The binder covered a face of the target built mostly from beta strands, where acidic and polar side chains lay among small hydrophobic ones, with a loop alongside. The target was a DUF2796 domain-containing protein from Betaproteobacteria, and the binder was a 63-residue helical minibinder. Nothing was measured: every structure and binding effect here was a computational prediction.

Target sequence: MNASPFSCLLAAACLLPVPALAGPPGAHVHGAARLQVAVDGSTLNLQLETPLASLVGFEHAPRTAQQKQALQAMADRLRQANEIFTPTPAARCTLVSVELESPLLQPSPPAGGDGHADLDGSFVFRCDDAAALRDLEVGLFASFPKLRRLDVQVAGPRGQSAARLSPQQRRVSW

Starting binder: DLAEELRREVKDASDVEEAYRIAFRVLRRHQRRNGGYLSAEARQRAYKEINEVVREVLEARAQ

In silico complex, binder last:
Amino acid sequence: MNASPFSCLLAAACLLPVPALAGPPGAHVHGAARLQVAVDGSTLNLQLETPLASLVGFEHAPRTAQQKQALQAMADRLRQANEIFTPTPAARCTLVSVELESPLLQPSPPAGGDGHADLDGSFVFRCDDAAALRDLEVGLFASFPKLRRLDVQVAGPRGQSAARLSPQQRRVSW
Amino acid sequence: DLAEELRREVKDASDVEEAYRIAFRVLRRHQRRNGGYLSAEARQRAYKEINEVVREVLEARAQ
């Protein structure tokens, strides 16, 4: 008898709380980035927002030649956005613009810095048949192995959708 | 007003790439003044305004 019903002890010793549960909007999360996708007429707009550490592994002013080269290689790769972002092929999208902005991409990066620089990237495609747009495949994870998560929000003509992408799930549909 | 600022700063762009470069610089400045975030719908509206302004500038130059 007496698998005693009163043994329900004790509180969850707070083992745990997952401290990195959800950052507030605007918080840096290393290994994570955000992508806004907007379809407007014949134009597909992509807005990437990421800590530099998620792409190159540091976010302070570069101190070595290797770090300077890593920032340049990152910028050069992102400028090949037609090889990174693949909209629905039937939409026949062509890359029109790449704009990258970061304190560390200036001609004279701030010395001393604030210690956590971001990158903002804006990518514009013009599509011959934007009505055929249904998805976007993202090649960021292959290009930037330190990136582990991409939070995507899509604002399209048929409504809004969101997805969390990873190296194993690289396509968002809408 | 974002649309006014966009038109003022984009009007002198020489080609489509420069026009978008200027336009997104204006948008980022606007976002920073407003706490750094826009809702998804506000971002979509901003992109539409950018596309309209860029189209207007390019059409004026093609005259």

On helix 2 of the binder, Y20 and F24 lay against target V124, while R21 and R28 paired with the target's acidic E99, E101 and D120. On helix 3, binder Y47 rested on target A38, N45 and Q47, and binder K48 and N51 met target D40. Each candidate was made from the reference, the best design so far, and compared with it.

K48L+N51V, on this prediction, would make binding weaker. Binder K48 had rested on target D40, while binder N51 had hydrogen-bonded to that aspartate and touched target T43. The candidate could not be placed reliably, but two hydrocarbon side chains were plausibly poor partners for a carboxylate. The starting design remained the reference.

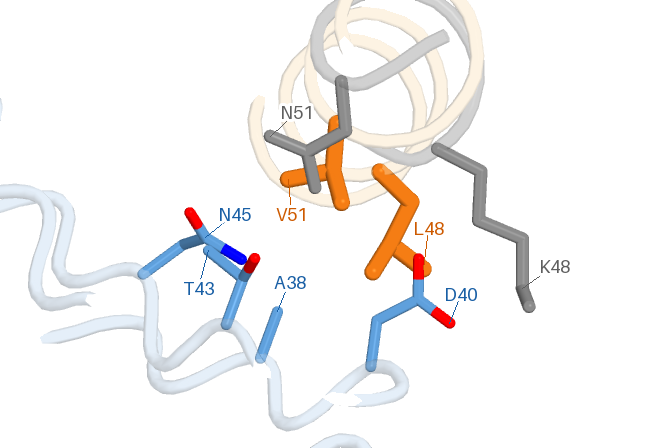
N51V and K48L near target D40, T43 and N45, with old side chains in gray, new ones in orange and target residues in blue. These views use one predicted model apiece and draw its polar contacts as dashes; the text goes by what most predictions agree on, which may be fewer bonds.

The Y20M+R28Q+E41H+K48S candidate showed poorer predicted binding and was dropped. Binder Y20 had covered target S97 and V124, and binder R28 had formed salt bridges with target E101 and D120; binder E41 had no steady partner. No trustworthy pose emerged, though glutamine's lack of charge offered one possible cost.

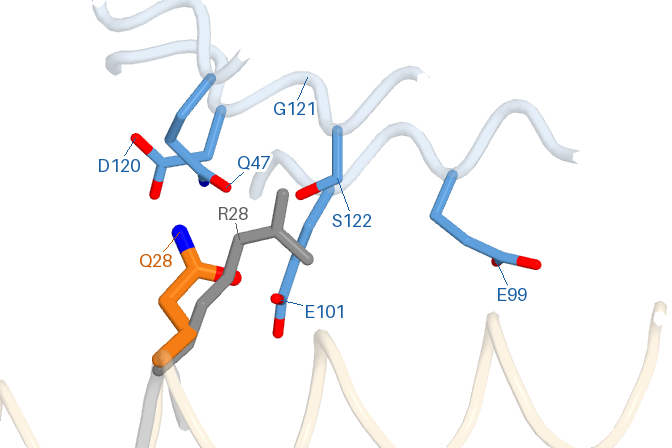
R28Q laid onto the earlier pose, near target E101, D120 and S122.

V16T+A40D was expected to improve binding. Binder V16 had lacked a steady contact, whereas T16 lay against target V96. Binder A40 had only grazed target Q153, whereas the new aspartate formed a salt bridge with target R34. Either contact may have helped, and the pose also shifted. Both mutations entered the reference.

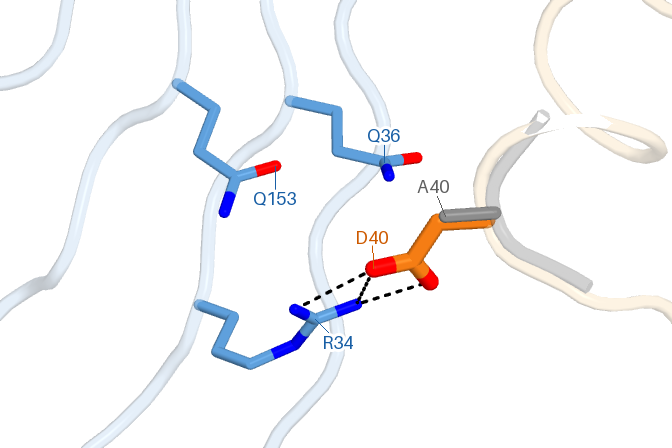
A40D near target R34, Q36 and Q153, with the old binder laid onto the new pose.

Y47W+N51D was assessed, and the binder was predicted to fall far short of the reference. Binder Y47 had hydrogen-bonded to target Q47, and binder N51 to target D40 and N45. The new arrangement was uncertain, but an aspartate facing target D40 could be repelled, and tryptophan may have been too bulky.

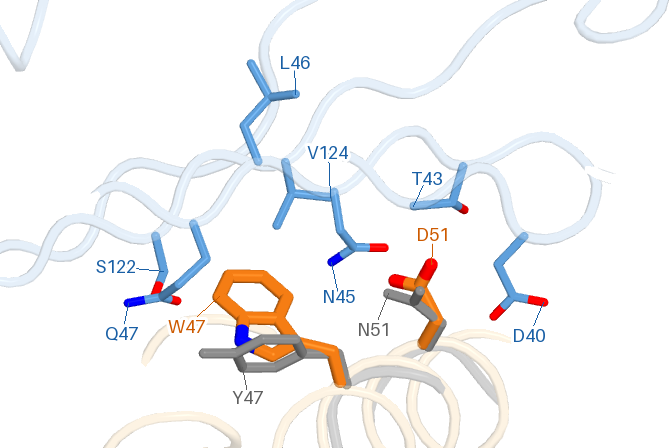
Y47W and N51D laid onto the earlier pose, near target D40, N45 and Q47.

Swapped into the reference, Y37H+N51A impaired modelled binding and was discarded. Binder Y37, in a loop, had leaned on target P24 and P25, a common pairing of aromatic ring and proline. Alanine could not keep the hydrogen bonds of binder N51, although without a dependable pose neither mutation could be singled out.

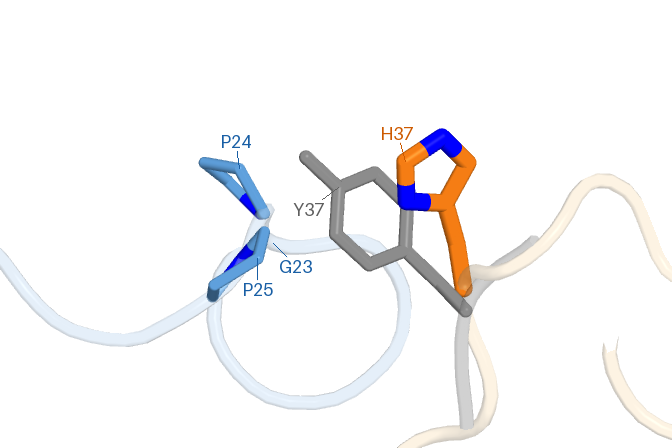
Y37H laid onto the earlier pose, beside target G23, P24 and P25.

E17D+R28W+Y37M+E41R would, by the calculation, make binding weaker. It removed the charge that paired binder R28 with target E101 and the ring that lay on the target's prolines, while binder E17 and E41 had made little or no contact. The first two losses seemed the likelier causes, but the new contacts were unresolved.

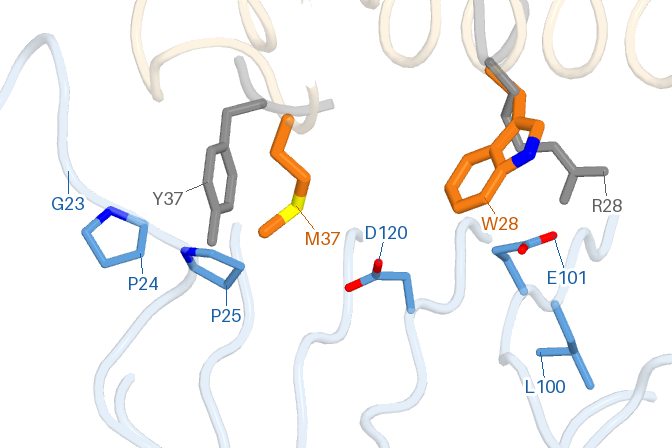
R28W and Y37M laid onto the earlier pose, near target P24, P25, E101 and D120.

The F24N+R43M+Y47F candidate showed far better predicted binding and became the reference. Binder R43 had paired with target E49 but sat close to the like-charged target R34; neutral M43 rested on target Q36, possibly relieving repulsion. Binder F47 gave up a hydrogen bond to target Q47 and lay across A38, N45 and Q47. The smaller binder N24 kept only target S122, while binder R25 gained a salt bridge with target E99. The gain belonged to the three mutations together.

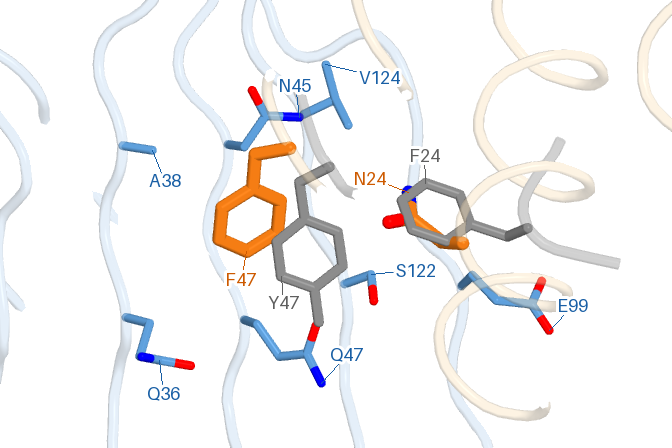
Y47F and F24N among target A38, N45, Q47, S122 and V124.

E17D+R28V+F47L+N51V was expected to weaken binding greatly. Binder V28 still touched target E101, but without arginine's salt bridge or its hydrogen bond to target S122. Binder V51 lost the hydrogen bonds to target D40 and N45. Binder L47 kept the ring's neighbours and binder D17 paired with target R126, apparently too little compensation.

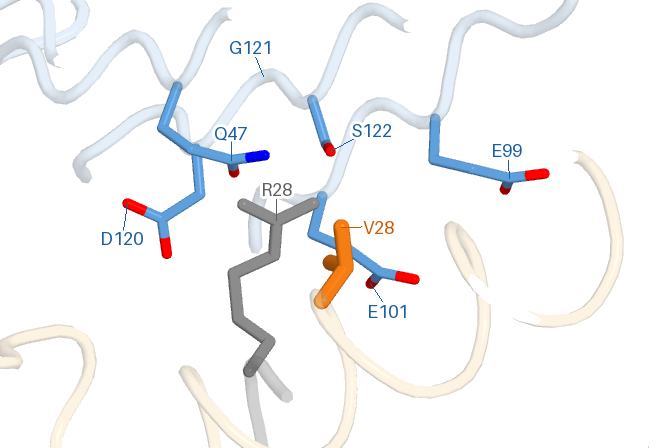
R28V beside target E101, D120 and S122.

Y20I+R28Q, once assessed, underperformed the reference by a wide computed margin. Binder Y20 had spanned target V96, S97 and V124, and binder R28 had engaged target E101, D120 and S122. No reliable placement was found; losing a broad ring, a complementary charge or both could have been responsible.

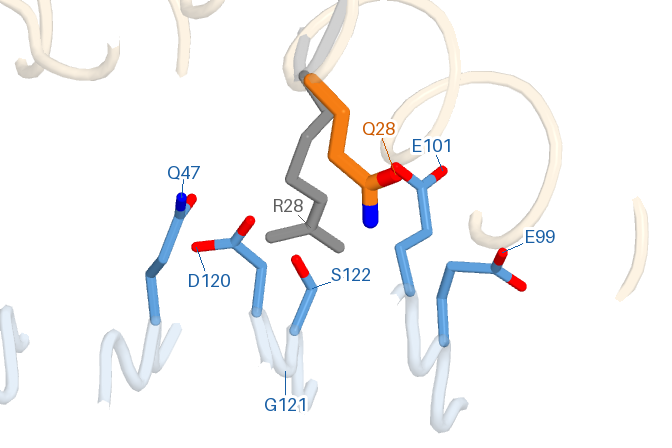
R28Q laid onto the earlier pose, facing target E99, E101 and D120.

Introduced into the reference, D40M+F47D+K48N+N51R severely impaired predicted binding. The mutations put a charge where the binder's phenylalanine had covered target A38, and removed the salt bridge from binder K48 to target D40. Burying an aspartate is usually costly, but with the pose in doubt this remained conjecture.

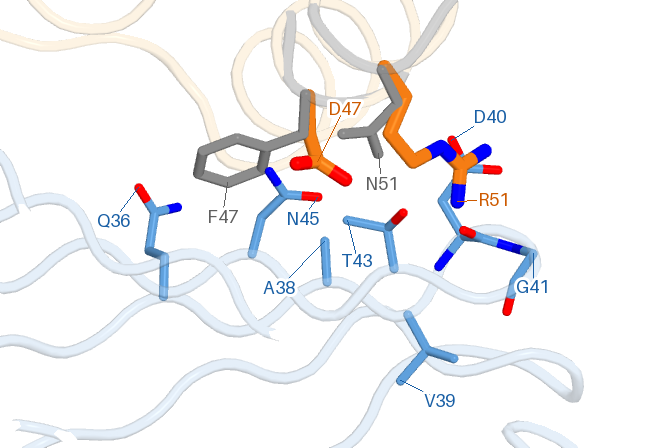
F47D and N51R laid onto the earlier pose, near target A38, D40, T43 and N45.

N24F+D40A+M43R+K48L, on this prediction, would make binding far weaker. It restored three starting residues and removed the lysine paired with target D40. The model settled on no clear pose. Binder A40 could not keep the aspartate's hydrogen bond to target Q36, and binder R43 may again have been repelled by target R34.

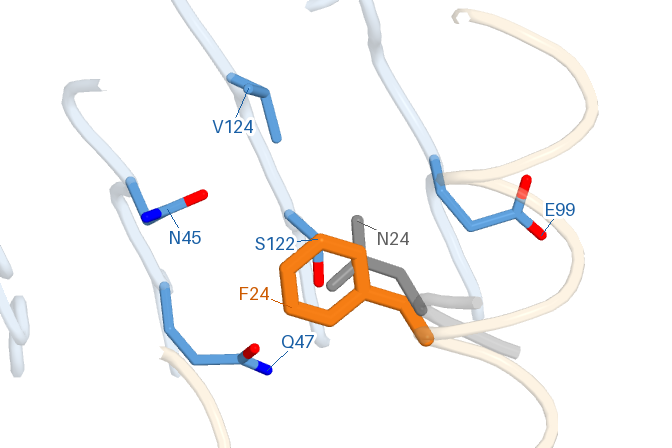
N24F near target N45, Q47, S122 and V124.

The E17P+Q44E+K48L candidate showed poorer computed binding, in a different pose. Binder E17 had made a backbone hydrogen bond with target S97, whereas proline, which can distort helices, only brushed target T43 and V124. Binder position 44 moved from target A155 to Q153, and position 48 exchanged its salt bridge with target D40 for contact with Q160. The lost polar bonds may have mattered.

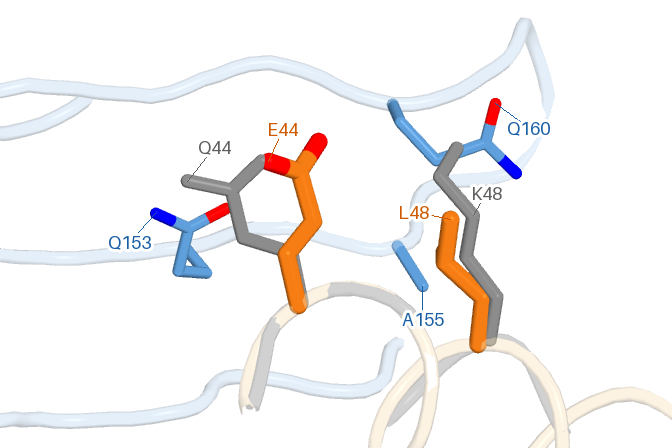
Q44E and K48L near target Q153, A155 and Q160, with the old binder laid onto the new pose.

E17M+R21Q+K48G was expected to weaken binding sharply, leaving the reference unchanged. Binder E17 had contacted target S97, binder R21 had merely skimmed that strand, and binder K48 had paired with target D40. New contacts could not be assigned, although glycine may have loosened helix 3 besides removing a charge.

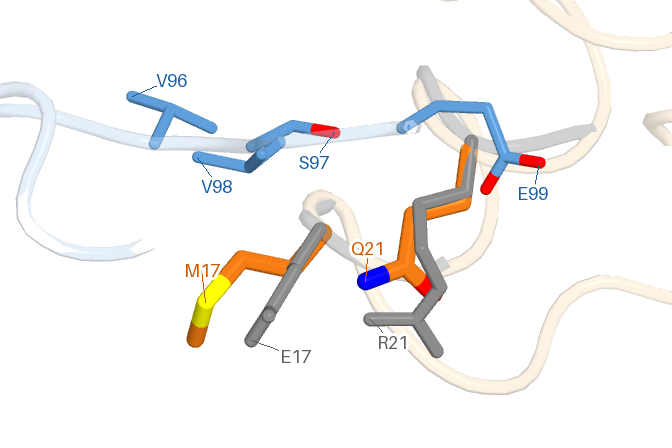
R21Q and E17M laid onto the earlier pose, along target V96, S97, V98 and E99.

R21I+Q31K was assessed, and the binder outperformed the reference in the prediction. Binder I21 settled on target S97 and V124, where arginine had made only glancing contact. Binder K31 replaced a hydrogen bond to target Q47 with salt bridges to E49 and D120. Both seemed good chemical matches, and both were carried forward. The pose shifted, taking binder Y20 off target V96 and S97 and bringing binder T16 onto target D40 and T43.

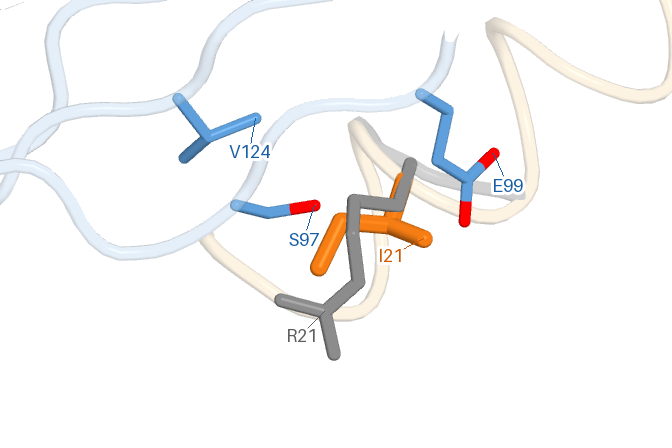
R21I near target S97, E99 and V124, with the old binder laid onto the new pose.

Swapped into this reference, Y20N+Q44S greatly impaired modelled binding. Binder Y20 had come to lie on target A38, D40 and N45, hydrogen-bonding to D40. The shorter asparagine bonded to target N45 instead and no longer reached A38 or D40. Binder S44 only grazed target Q153, where glutamine had rested. Both replacements probably left too little side chain against the surface.

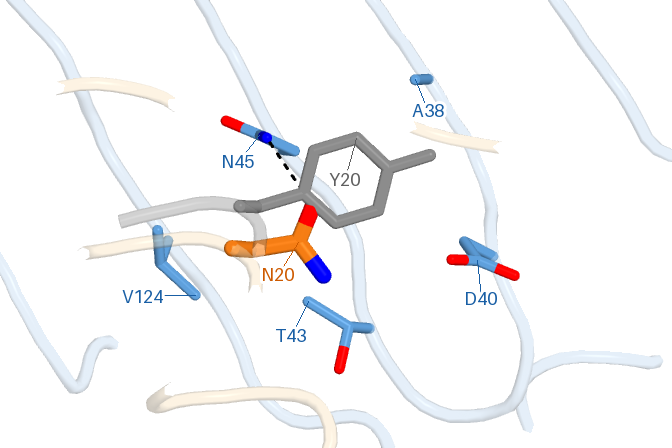
Y20N among target A38, D40, T43 and N45.

E17F+R25M+Y37R would, as computed, make binding much weaker. Binder F17 lay on target V96, V124 and R126 but lost the salt bridge to R126, and binder M25 lost hold of target E99 altogether. Binder R37 gained a salt bridge with target D118 while leaving G26 and A27, which apparently did not repay those losses.

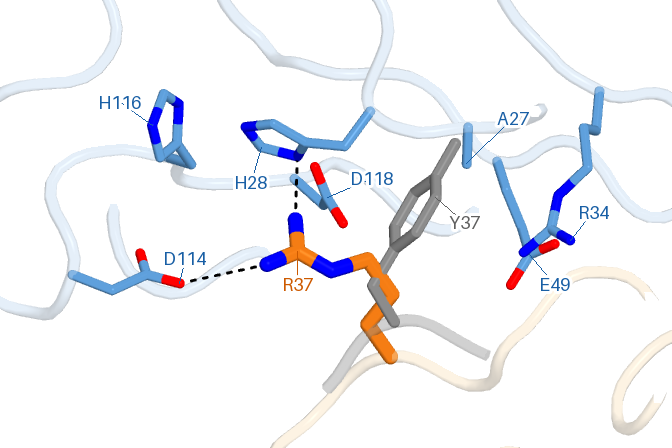
Y37R near target A27, H28 and D118.

The S39D+F47Y candidate showed essentially unchanged predicted binding and was not adopted. Binder S39 had brushed target R34, and D39 found no steady partner. Binder F47 had covered target Q36, V37, A38 and A155, whereas tyrosine lay on Q36 and Q47 and hydrogen-bonded to E49. New polar bonds may have balanced the lost hydrophobic contact.

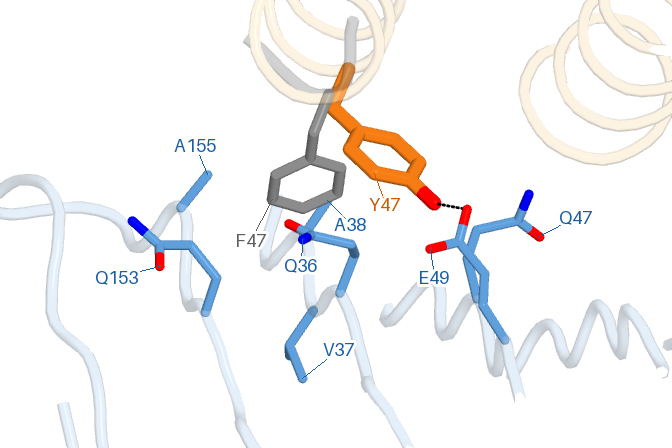
F47Y among target Q36, A38, Q47, E49 and A155.

D1N+L27Q+Q44E+K48L was expected to improve binding, and all four mutations were kept. Binder Q27 hydrogen-bonded to target Q47, which leucine had simply touched. Binder N1 made no steady contact, and binder E44 only skimmed target Q36 and Q153. Binder L48 reached target Q160. K48L had appeared in losing candidates, but by now the lysine no longer contacted target D40, so replacing it plausibly cost less.

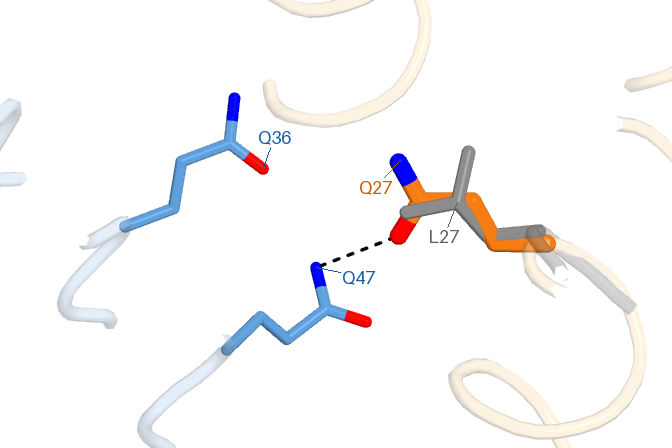
L27Q beside target Q36 and Q47.

That candidate was the best overall, with a confidently modelled interface and far better predicted binding than the start. It carried D1N+V16T+R21I+F24N+L27Q+Q31K+A40D+R43M+Q44E+Y47F+K48L.

Final binder: NLAEELRREVKDASDTEEAYIIANRVQRRHKRRNGGYLSDEAMERAFLEINEVVREVLEARAQ

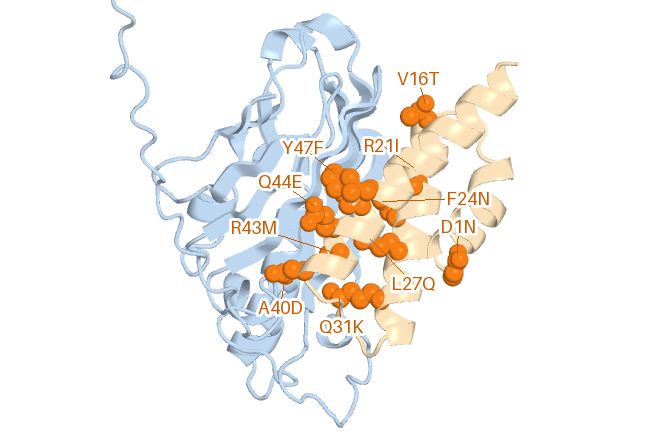
The whole final complex, with the target in pale blue, the binder in pale orange and side chains that differ from the start as orange spheres.

The predictions favored a binder that matched the target's charges patch by patch. On helix 2, positive R25, R28, K31 and R32 faced the target's acidic E49, E99, E101, D118 and D120, while negative binder E17 and D40 met target R126 and R34, respectively. Neutral amides at binder positions 24 and 27 hydrogen-bonded to target N45 and Q47.

They also favored two aromatic anchors: binder Y20 against target A38, D40 and N45, and binder F47 over target Q36 to A38 and Q153 to A155, with tyrosine apparently tolerated there. Hydrophobic binder I21, M43 and L48 added contact, as did the small T16.

Candidates fared worse whenever they replaced binder Y20 or R28, or put tryptophan, leucine or aspartate at position 47. The same held for replacing binder N51 while it bonded to target D40, although it lay outside the final interface. A positive charge near target R34 also looked best avoided. Because mutations always came in groups, these preferences were inferences, and each was worth checking again whenever the pose moved.